# Nanobody mutations at a helical site on a Bacillales phosphatase-domain protein

A methionine on a helix lies at the center of the modeled binding site on the target, a tyrosine specific protein phosphatases domain-containing protein from Bacillales. The binder is a nanobody (VHH) of 116 residues. All structures and binding changes described here are computed predictions, not measurements.

Target sequence: MNEKNYQALIDDRIFIGGVNDVPHAIEDEKIDVVYDLRAEVAASSSEISKHQPIVDDGEFQDESIRTGVKQIVQDYQDGKKIFFHCNTGRGRAGTMAVATLMELRLADSIEEAEAKVKMIRSEVNVKPQFKEALTRIYGK

Starting nanobody: EVQLVESGGGLVQPGRSLTLSCAASGFTVSNYVLGWYRQAPGKQRELVAAINGGRLNYADSVKGRFTISRDNAKNSIYLQMNSLRPEDTALYYCAALYLRDGRLYWGQGTQVTVSS

A model of the two together, with the target as the first chain:
């Protein structure tokens, strides 16, 4: 039952999961662009995969989230199908999912965005430092 | 117009069972991501259980005790709560999310109180 362990954040357009889900997502959903949110791996780019790390801690955390969500939303508005992931699809991917919903104005608050993301992918865990970062970025 | 109406809450003794129901109108539950949330006084609202396509998910605190289900013919969502504990005391909300437009709908909530 775990052959598909990724979920649609926006039906048929934006998907979230872990690194091990990438091959299945590309084939099954016809993904146009993959965002690798892992800061702990060496930078690697390909025609389809972009390395856009989210920093776990420190001064550049907020900017890493802002930069990533801006690129994801631009690709979404350009009509592309997007898959974004971190290692397990729980922390950093969940944080980006919340940011994406806020940026697209599909949630009026971080609390609402988190509720939506948790329904979609229940293992999401937006850690306190990421929740603080989202609060600084979106102000609510 | 979309509505979710919860029922089935009440006062029960520890170890007993309750079934919460959520009647949906204005949409077809089979096309939605469905969930139950709860909020105890002074705590954040937390996801209890969800149905997303064919996948069922549960909070760790309720695994093995609670079961989420839907009945497409009755356009309803259920939460079967077995082996209830005092810490399950909360206001329970039904929720429905449409992934194509991102709209999230909430019910009014039904109170569950587990006490001797």
């Amino acid at each position: 039952m775990n052959e598909k362990n990724y979920q649609a954040l926006i039906d048929d357009r934006i998907f979230i999961g872990g690194v091990n889900d990438v091959p299945h997502a590309i084939e099954d959903e016809k993904i146009d662009v993959v965002y690798d949110l892992r800061a702990e791996v060496a930078a690697s780019s390909s025609e389809i995969s972009k390395h856009q790390p989210i920093v776990d801690d420190g001064e550049f955390q907020d900017e890493s989230i802002r930069t990533g969500v801006k690129q994801i939303v631009q690709d979404y508005q350009d009509g592309k199908k997007i898959f974004f992931h971190c290692n397990t699809g729980r922390g950093r991917a969940g944080t980006m999912a919340v940011a994406t919903l806020m940026e697209l104005r599909l949630a009026d608050s971080i609390e609402e965005a988190e509720a939506k993301v948790k329904m979609i992918r229940s293992e999401v865990n937006v850690k306190p430092q990421f929740k603080e970062a989202l609060t600084r970025i979106y102000g609510k | 117009e979309v509505q979710l109406v919860e029922s089935g809450g009440g006062l029960v003794q520890p170890g007993r069972s309750l079934t919460l129901s959520c009647a949906a109108s204005g949409f077809t539950v089979s096309n939605y991501v469905l969930g139950w949330y709860r909020q105890a006084p002074g705590k954040q609202r937390e996801l209890v259980a969800a149905i997303n396509g064919g996948r069922l998910n549960y909070a760790d605190s309720v695994k093995g005790r609670f079961t989420i289900s839907r009945d497409n013919a009755k356009n309803s969502i259920y939460l079967q709560m077995n082996s209830l504990r005092p810490e399950d005391t909360a206001l329970y909300y039904c929720a429905a999310l449409y992934l194509r437009d991102g709209r999230l709908y909430w019910g009014q909530g039904t109170q569950v109180t587990v006490s001797s």

Residues are numbered sequentially along each chain, not by an antibody scheme. The central methionine, target M119, meets binder residues V33, Y37, L47, A95, L97 and L104. Target A115, K116, K118 and I120 extend this helical patch, and target D11, S122 and E123 offer polar partners in nearby loops. Each mutant is built on the running best, initially the starting design.

## D101W

Binder D101, in CDR3, only grazes target L106. When D101W is modeled, the complex is destabilized. The tryptophan gains no real hold on L106, and binder R100 stops packing against target D11. The large ring probably disturbs the loop without burying enough surface to compensate.

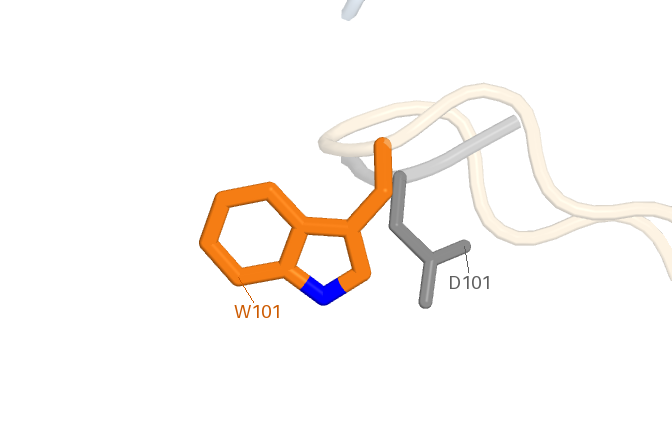
Close-up of D101W, with the old side chain gray and the new one orange; target residues, otherwise blue, are too distant to be drawn. Here and below, any dashes link polar atoms that lie close in one sampled model; the text counts only contacts that most of the models share.

## A50K

Binder A50, in CDR2, makes marginal contact with target M119. Computed against the running best, A50K is strongly negative for binding. The mutant has no reliable predicted pose, so its contacts cannot be interpreted. A long, charged side chain plausibly fits poorly beside the nonpolar methionine.

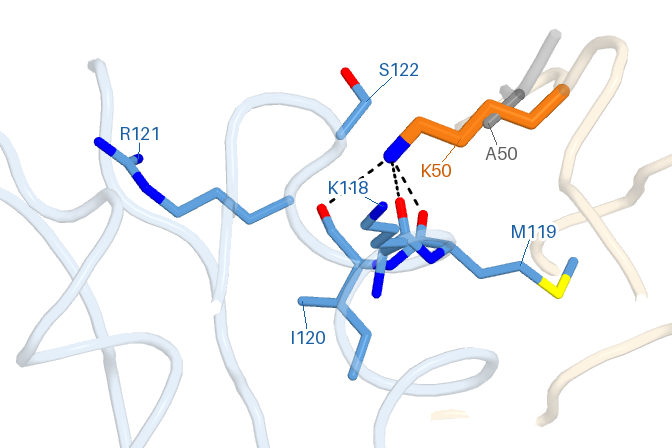
A50K with target K118, M119, I120, R121 and S122.

## G35M

Binder G35, in CDR1, lies just within reach of target M119. In mutant G35M, predicted binding is sharply diminished, and the binder cannot be placed with confidence. Because glycine has no side chain, it may leave room for M119 that a second methionine would occupy.

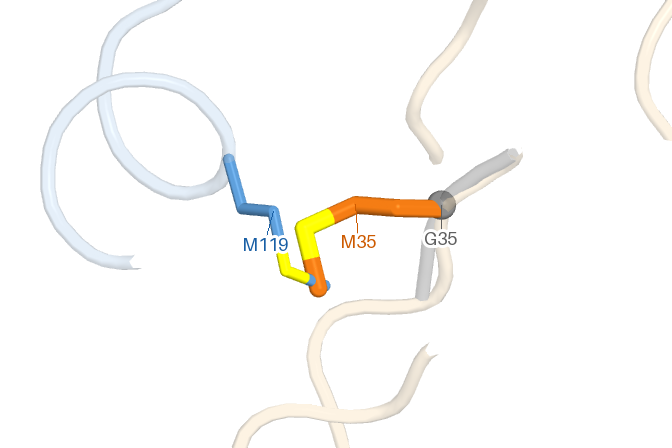
G35M laid onto the earlier design's pose, with target M119.

## L104W

Binder L104, in CDR3, rests against target K116 and M119. With L104W in place, the binder is predicted to underperform the running best. The tryptophan keeps both partners and also reaches target A115, so the contacts do not explain the decline. Its rigid ring may fit the helix less comfortably than leucine.

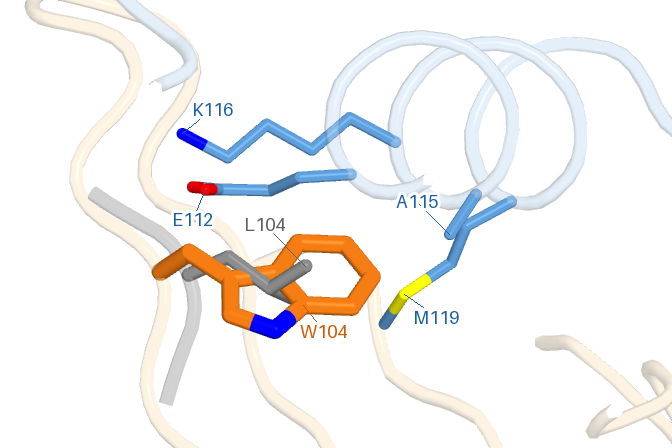
L104W with target E112, A115, K116 and M119.

## L99K

Binder L99, in CDR3, packs against target D11 and I120 and shares a backbone-to-backbone hydrogen bond with D11. Modeling L99K greatly destabilizes the complex. Lysine still lies against D11, but the hydrogen bond and the I120 contact disappear, and no salt bridge forms. A nearby opposite charge seems a poor substitute for leucine's nonpolar fit.

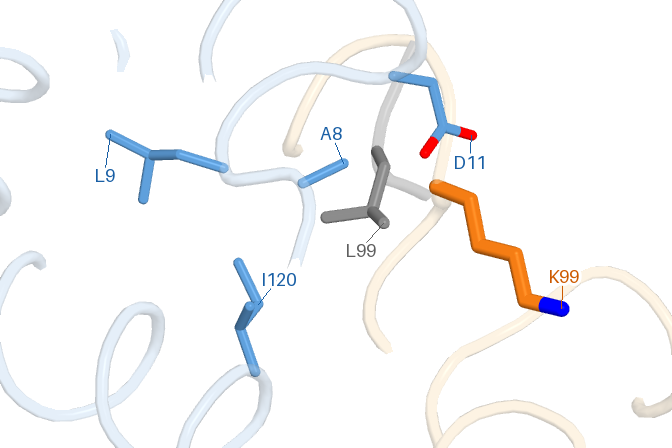
L99K with target A8, L9, D11 and I120.

## L99D

L99D replaces the same leucine, which spans target D11 and I120, with a short acidic residue. The computed effect on binding is strongly negative. The aspartate only brushes D11, losing the backbone hydrogen bond and the I120 contact, although binder L104 gains packing against target A115. Repulsion from D11 may contribute, but the poor showing of both charges suggests that losing the hydrophobic side chain is the shared cause.

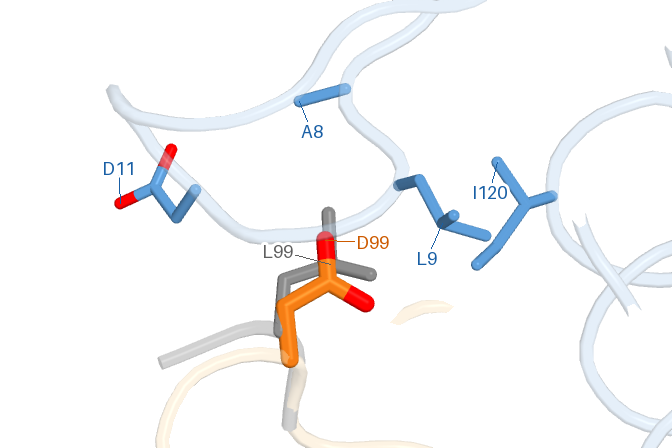
L99D with target A8, L9, D11 and I120.

## L97W

Binder L97, in CDR3, nestles among target K116, M119 and I120. Mutant L97W shows greatly diminished predicted binding. The tryptophan keeps K116 and I120 and reaches target L101, but leaves M119. Binder L99 loses I120, while binder V33 gains I120 and A50 gains M119. The bulky ring appears to force a rearrangement that these new contacts do not repay.

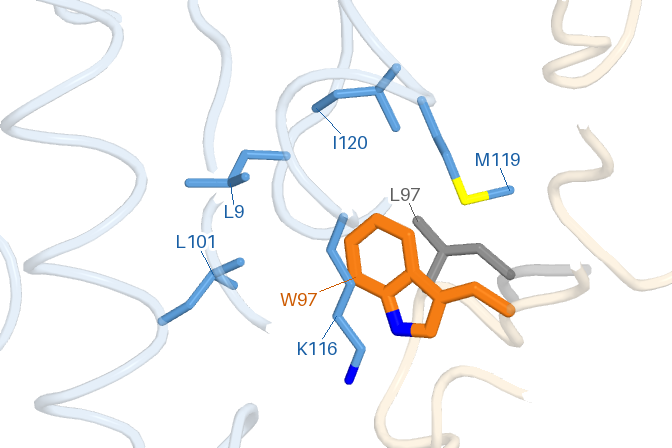
L97W with target L9, L101, K116, M119 and I120.

## A95F

Binder A95, at the start of CDR3, contacts target M119. With A95F in place, the binder is expected to roughly match the running best, and the mutation is not carried forward. Phenylalanine also meets M119, and binder W106 gains contact with that methionine as L47 loses it. The ring seems to redistribute the packing with no net benefit.

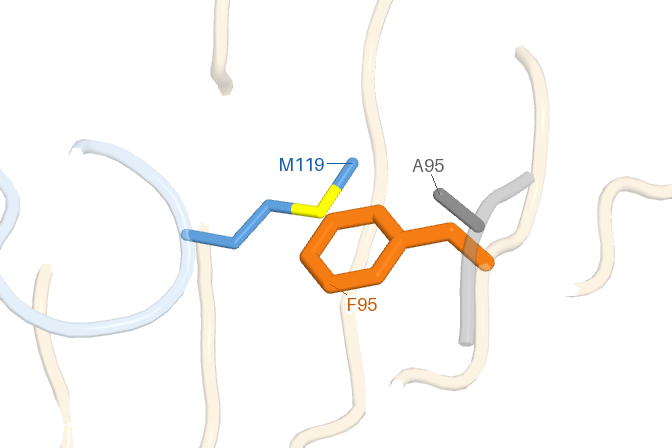
A95F with target M119.

## G35I

G35I puts a branched side chain on the binder glycine that borders target M119. When it is modeled, the complex is severely destabilized, and no dependable pose emerges. Flexible methionine and branched isoleucine both fare badly, which suggests that this position lacks room for a sizable side chain.

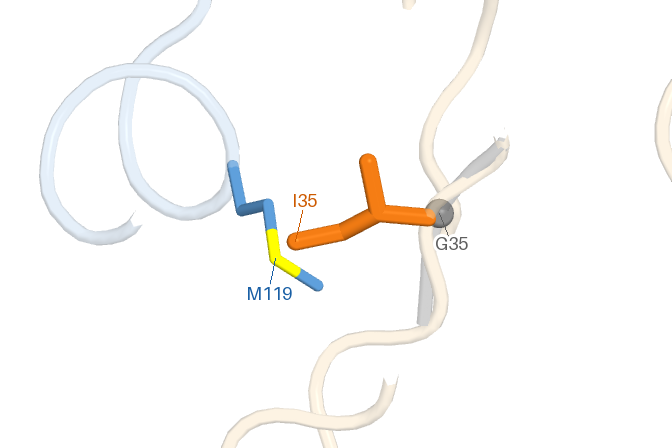
G35I laid onto the earlier design's pose, with target M119.

## L104H

L104H exchanges the binder leucine lying against target K116 and M119 for a polar ring. Relative to the running best, the computed outcome is strongly negative for binding. Histidine retains K116 but loses M119. Tryptophan keeps that contact and costs less, so nonpolar coverage of the methionine probably matters here.

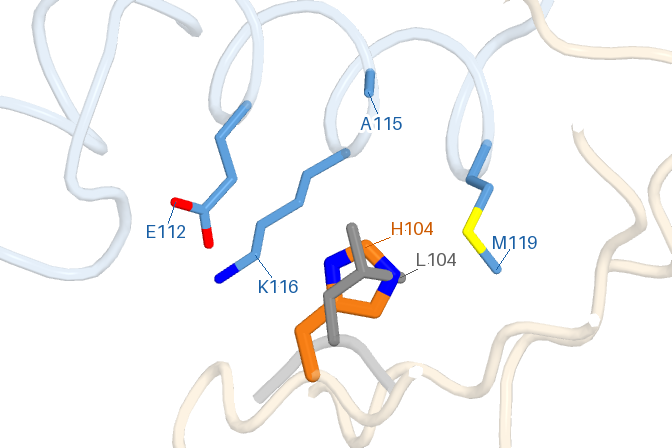
L104H with target E112, A115, K116 and M119.

## V33P

Binder V33, in CDR1, leans on target M119. In mutant V33P, predicted binding is enhanced, and this design becomes the running best.

Proline contacts both M119 and target I120, while binder L47 gains target A115 and binder A50 closes onto M119. In exchange, binder A95 leaves M119, and two hydrogen bonds are lost: binder Y37 to the backbone of target A115, and binder N57 to target S122. The compact ring may seat the binder more snugly on the nonpolar patch, and its restricted backbone may also steady CDR1.

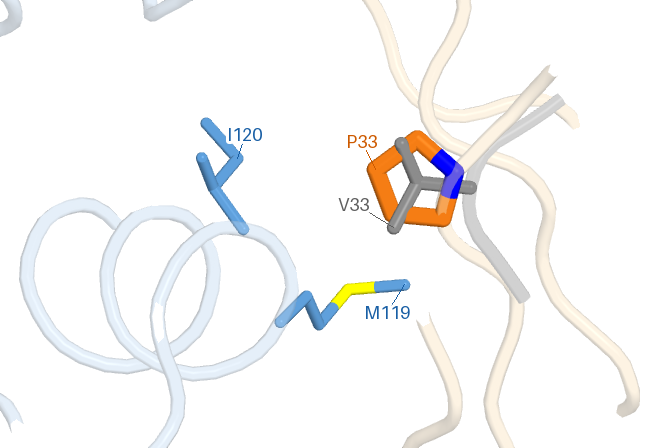
V33P with target M119 and I120.

## G102S

In the design carrying V33P, binder G102 in CDR3 hydrogen-bonds through its backbone to target K116. With G102S added, the binder is predicted to outbind the running best, and both mutations are carried forward. Serine keeps the hydrogen bond and adds contact with target L106, and binder L97 gains packing against target M119. The small side chain probably fills spare room at the rim without displacing the loop.

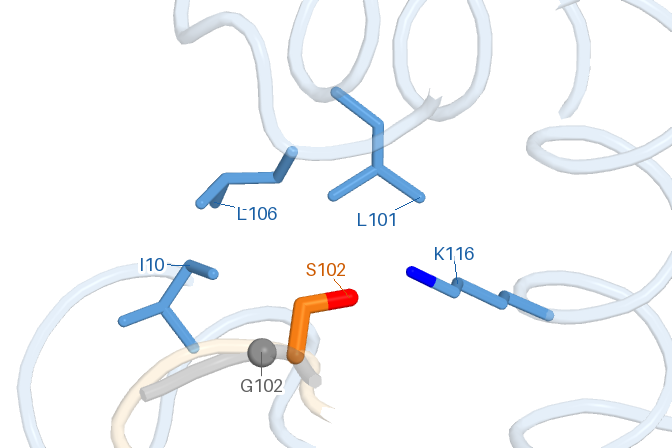
G102S with target I10, L101, L106 and K116.

## P33W

Binder P33 now covers target M119 and I120. When P33W is modeled, the complex is strongly destabilized. Tryptophan keeps both partners, but contacts shift elsewhere. Among the changes, binder Y37 regains its hydrogen bond to target A115 and binder R100 its salt bridge with target D11. Binder L47 leaves A115, and binder N57 loses a hydrogen bond to the backbone of target S122. These mixed changes do not clearly explain the result, though their spread suggests that the large ring shifts the whole binder.

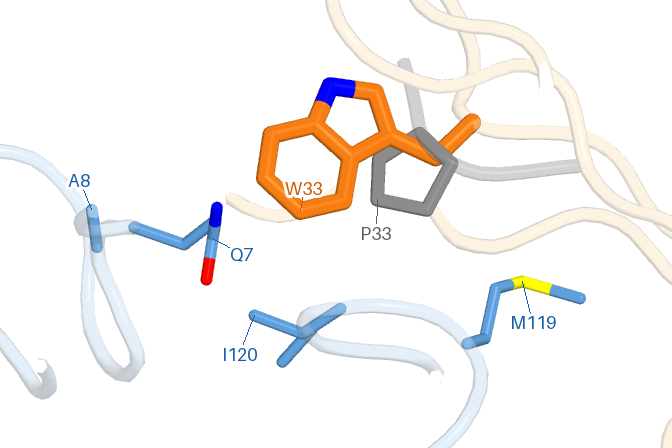
P33W with target Q7, A8, M119 and I120.

## L97I

L97I swaps the binder leucine among target K116, M119 and I120 for its isomer. Computed against the running best, the mutation is strongly negative for binding. Isoleucine touches the same residues, so the contacts offer no explanation. Branching closer to the backbone may spoil the fit or strain the loop.

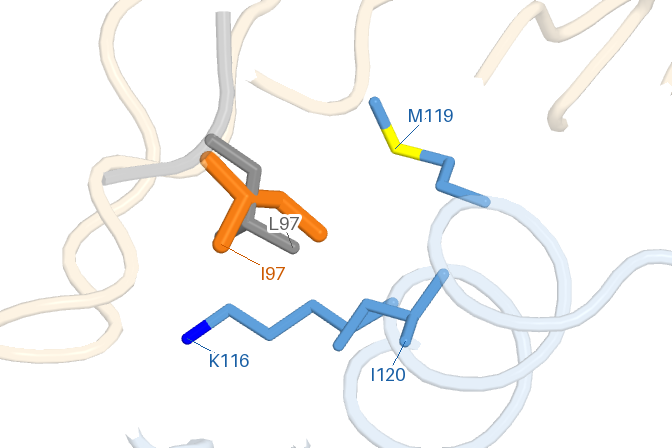
L97I with target K116, M119 and I120.

## L97H

L97H places a polar ring where binder L97 meets target K116, M119 and I120. Predicted binding is diminished in this mutant, though less than with tryptophan or isoleucine. Histidine keeps the same partners. Like leucine, it branches at the gamma carbon, so it may approximate the shape while paying a penalty for burying polar atoms.

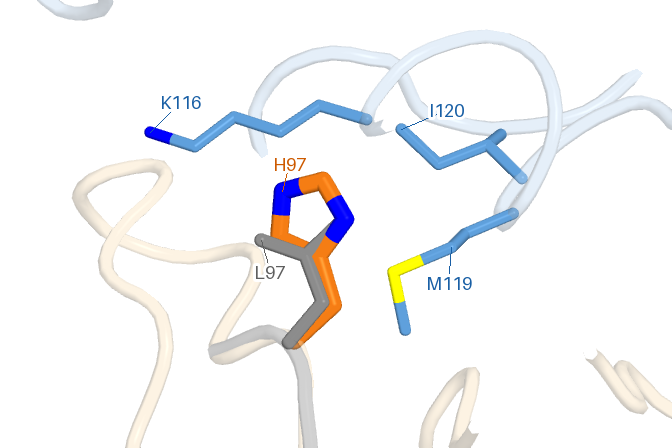
L97H with target K116, M119 and I120.

## L56I

Binder L56, in CDR2, has only glancing contact with target S122. With L56I in place, the modeled binder roughly matches the running best, which is retained. Isoleucine is just as peripheral, which probably explains why the exchange matters little.

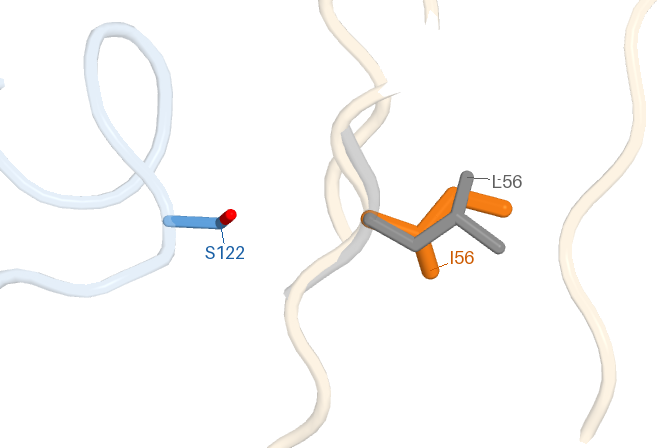
L56I with target S122.

## The final design and what the target wants

The overall best design carries V33P and G102S. Its predicted binding is far better than that of the starting design, and its interface is modeled with confidence.

Final nanobody: EVQLVESGGGLVQPGRSLTLSCAASGFTVSNYPLGWYRQAPGKQRELVAAINGGRLNYADSVKGRFTISRDNAKNSIYLQMNSLRPEDTALYYCAALYLRDSRLYWGQGTQVTVSS

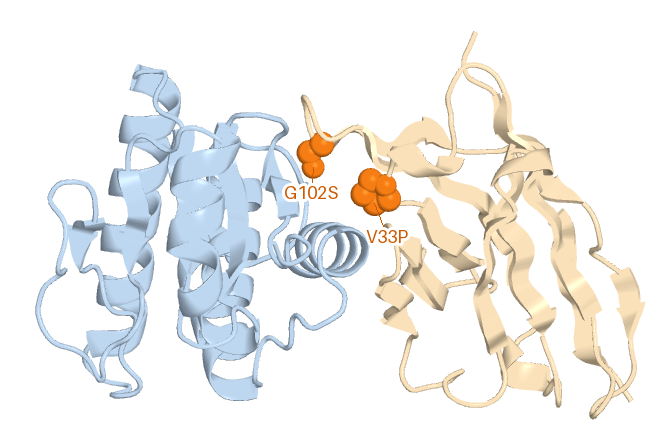
The final complex, with the target pale blue, the binder pale orange and the side chains that differ from the start as orange spheres.

The predictions favor a close-fitting, nonpolar surround for target M119 and I120. Binder P33, Y37, L47, A50, L97 and L104 enclose the methionine, and P33, L97 and L99 cover the isoleucine. Compact proline is preferred to valine or tryptophan at position 33, and leucine outperforms every replacement tried at positions 97, 99 and 104.

Around this core, the favored design makes polar contacts that often involve the backbone. Binder L99 and S102 use theirs to bond to target D11 and K116, respectively, and the small S102 side chain suits the space by target L106. Binder N52 and N57 bond to the backbones of target I120 and S122, and binder R55 forms a salt bridge with target E123, although no mutant tests these positions.

The predictions argue against sizable side chains at G35, lysine at position 50, either charge at 99, isoleucine at 97, histidine at 97 or 104, and tryptophan at 33, 97, 101 or 104. A95F and L56I are tolerated without benefit. At this site, the computed gains come from small side chains that refine the existing fit.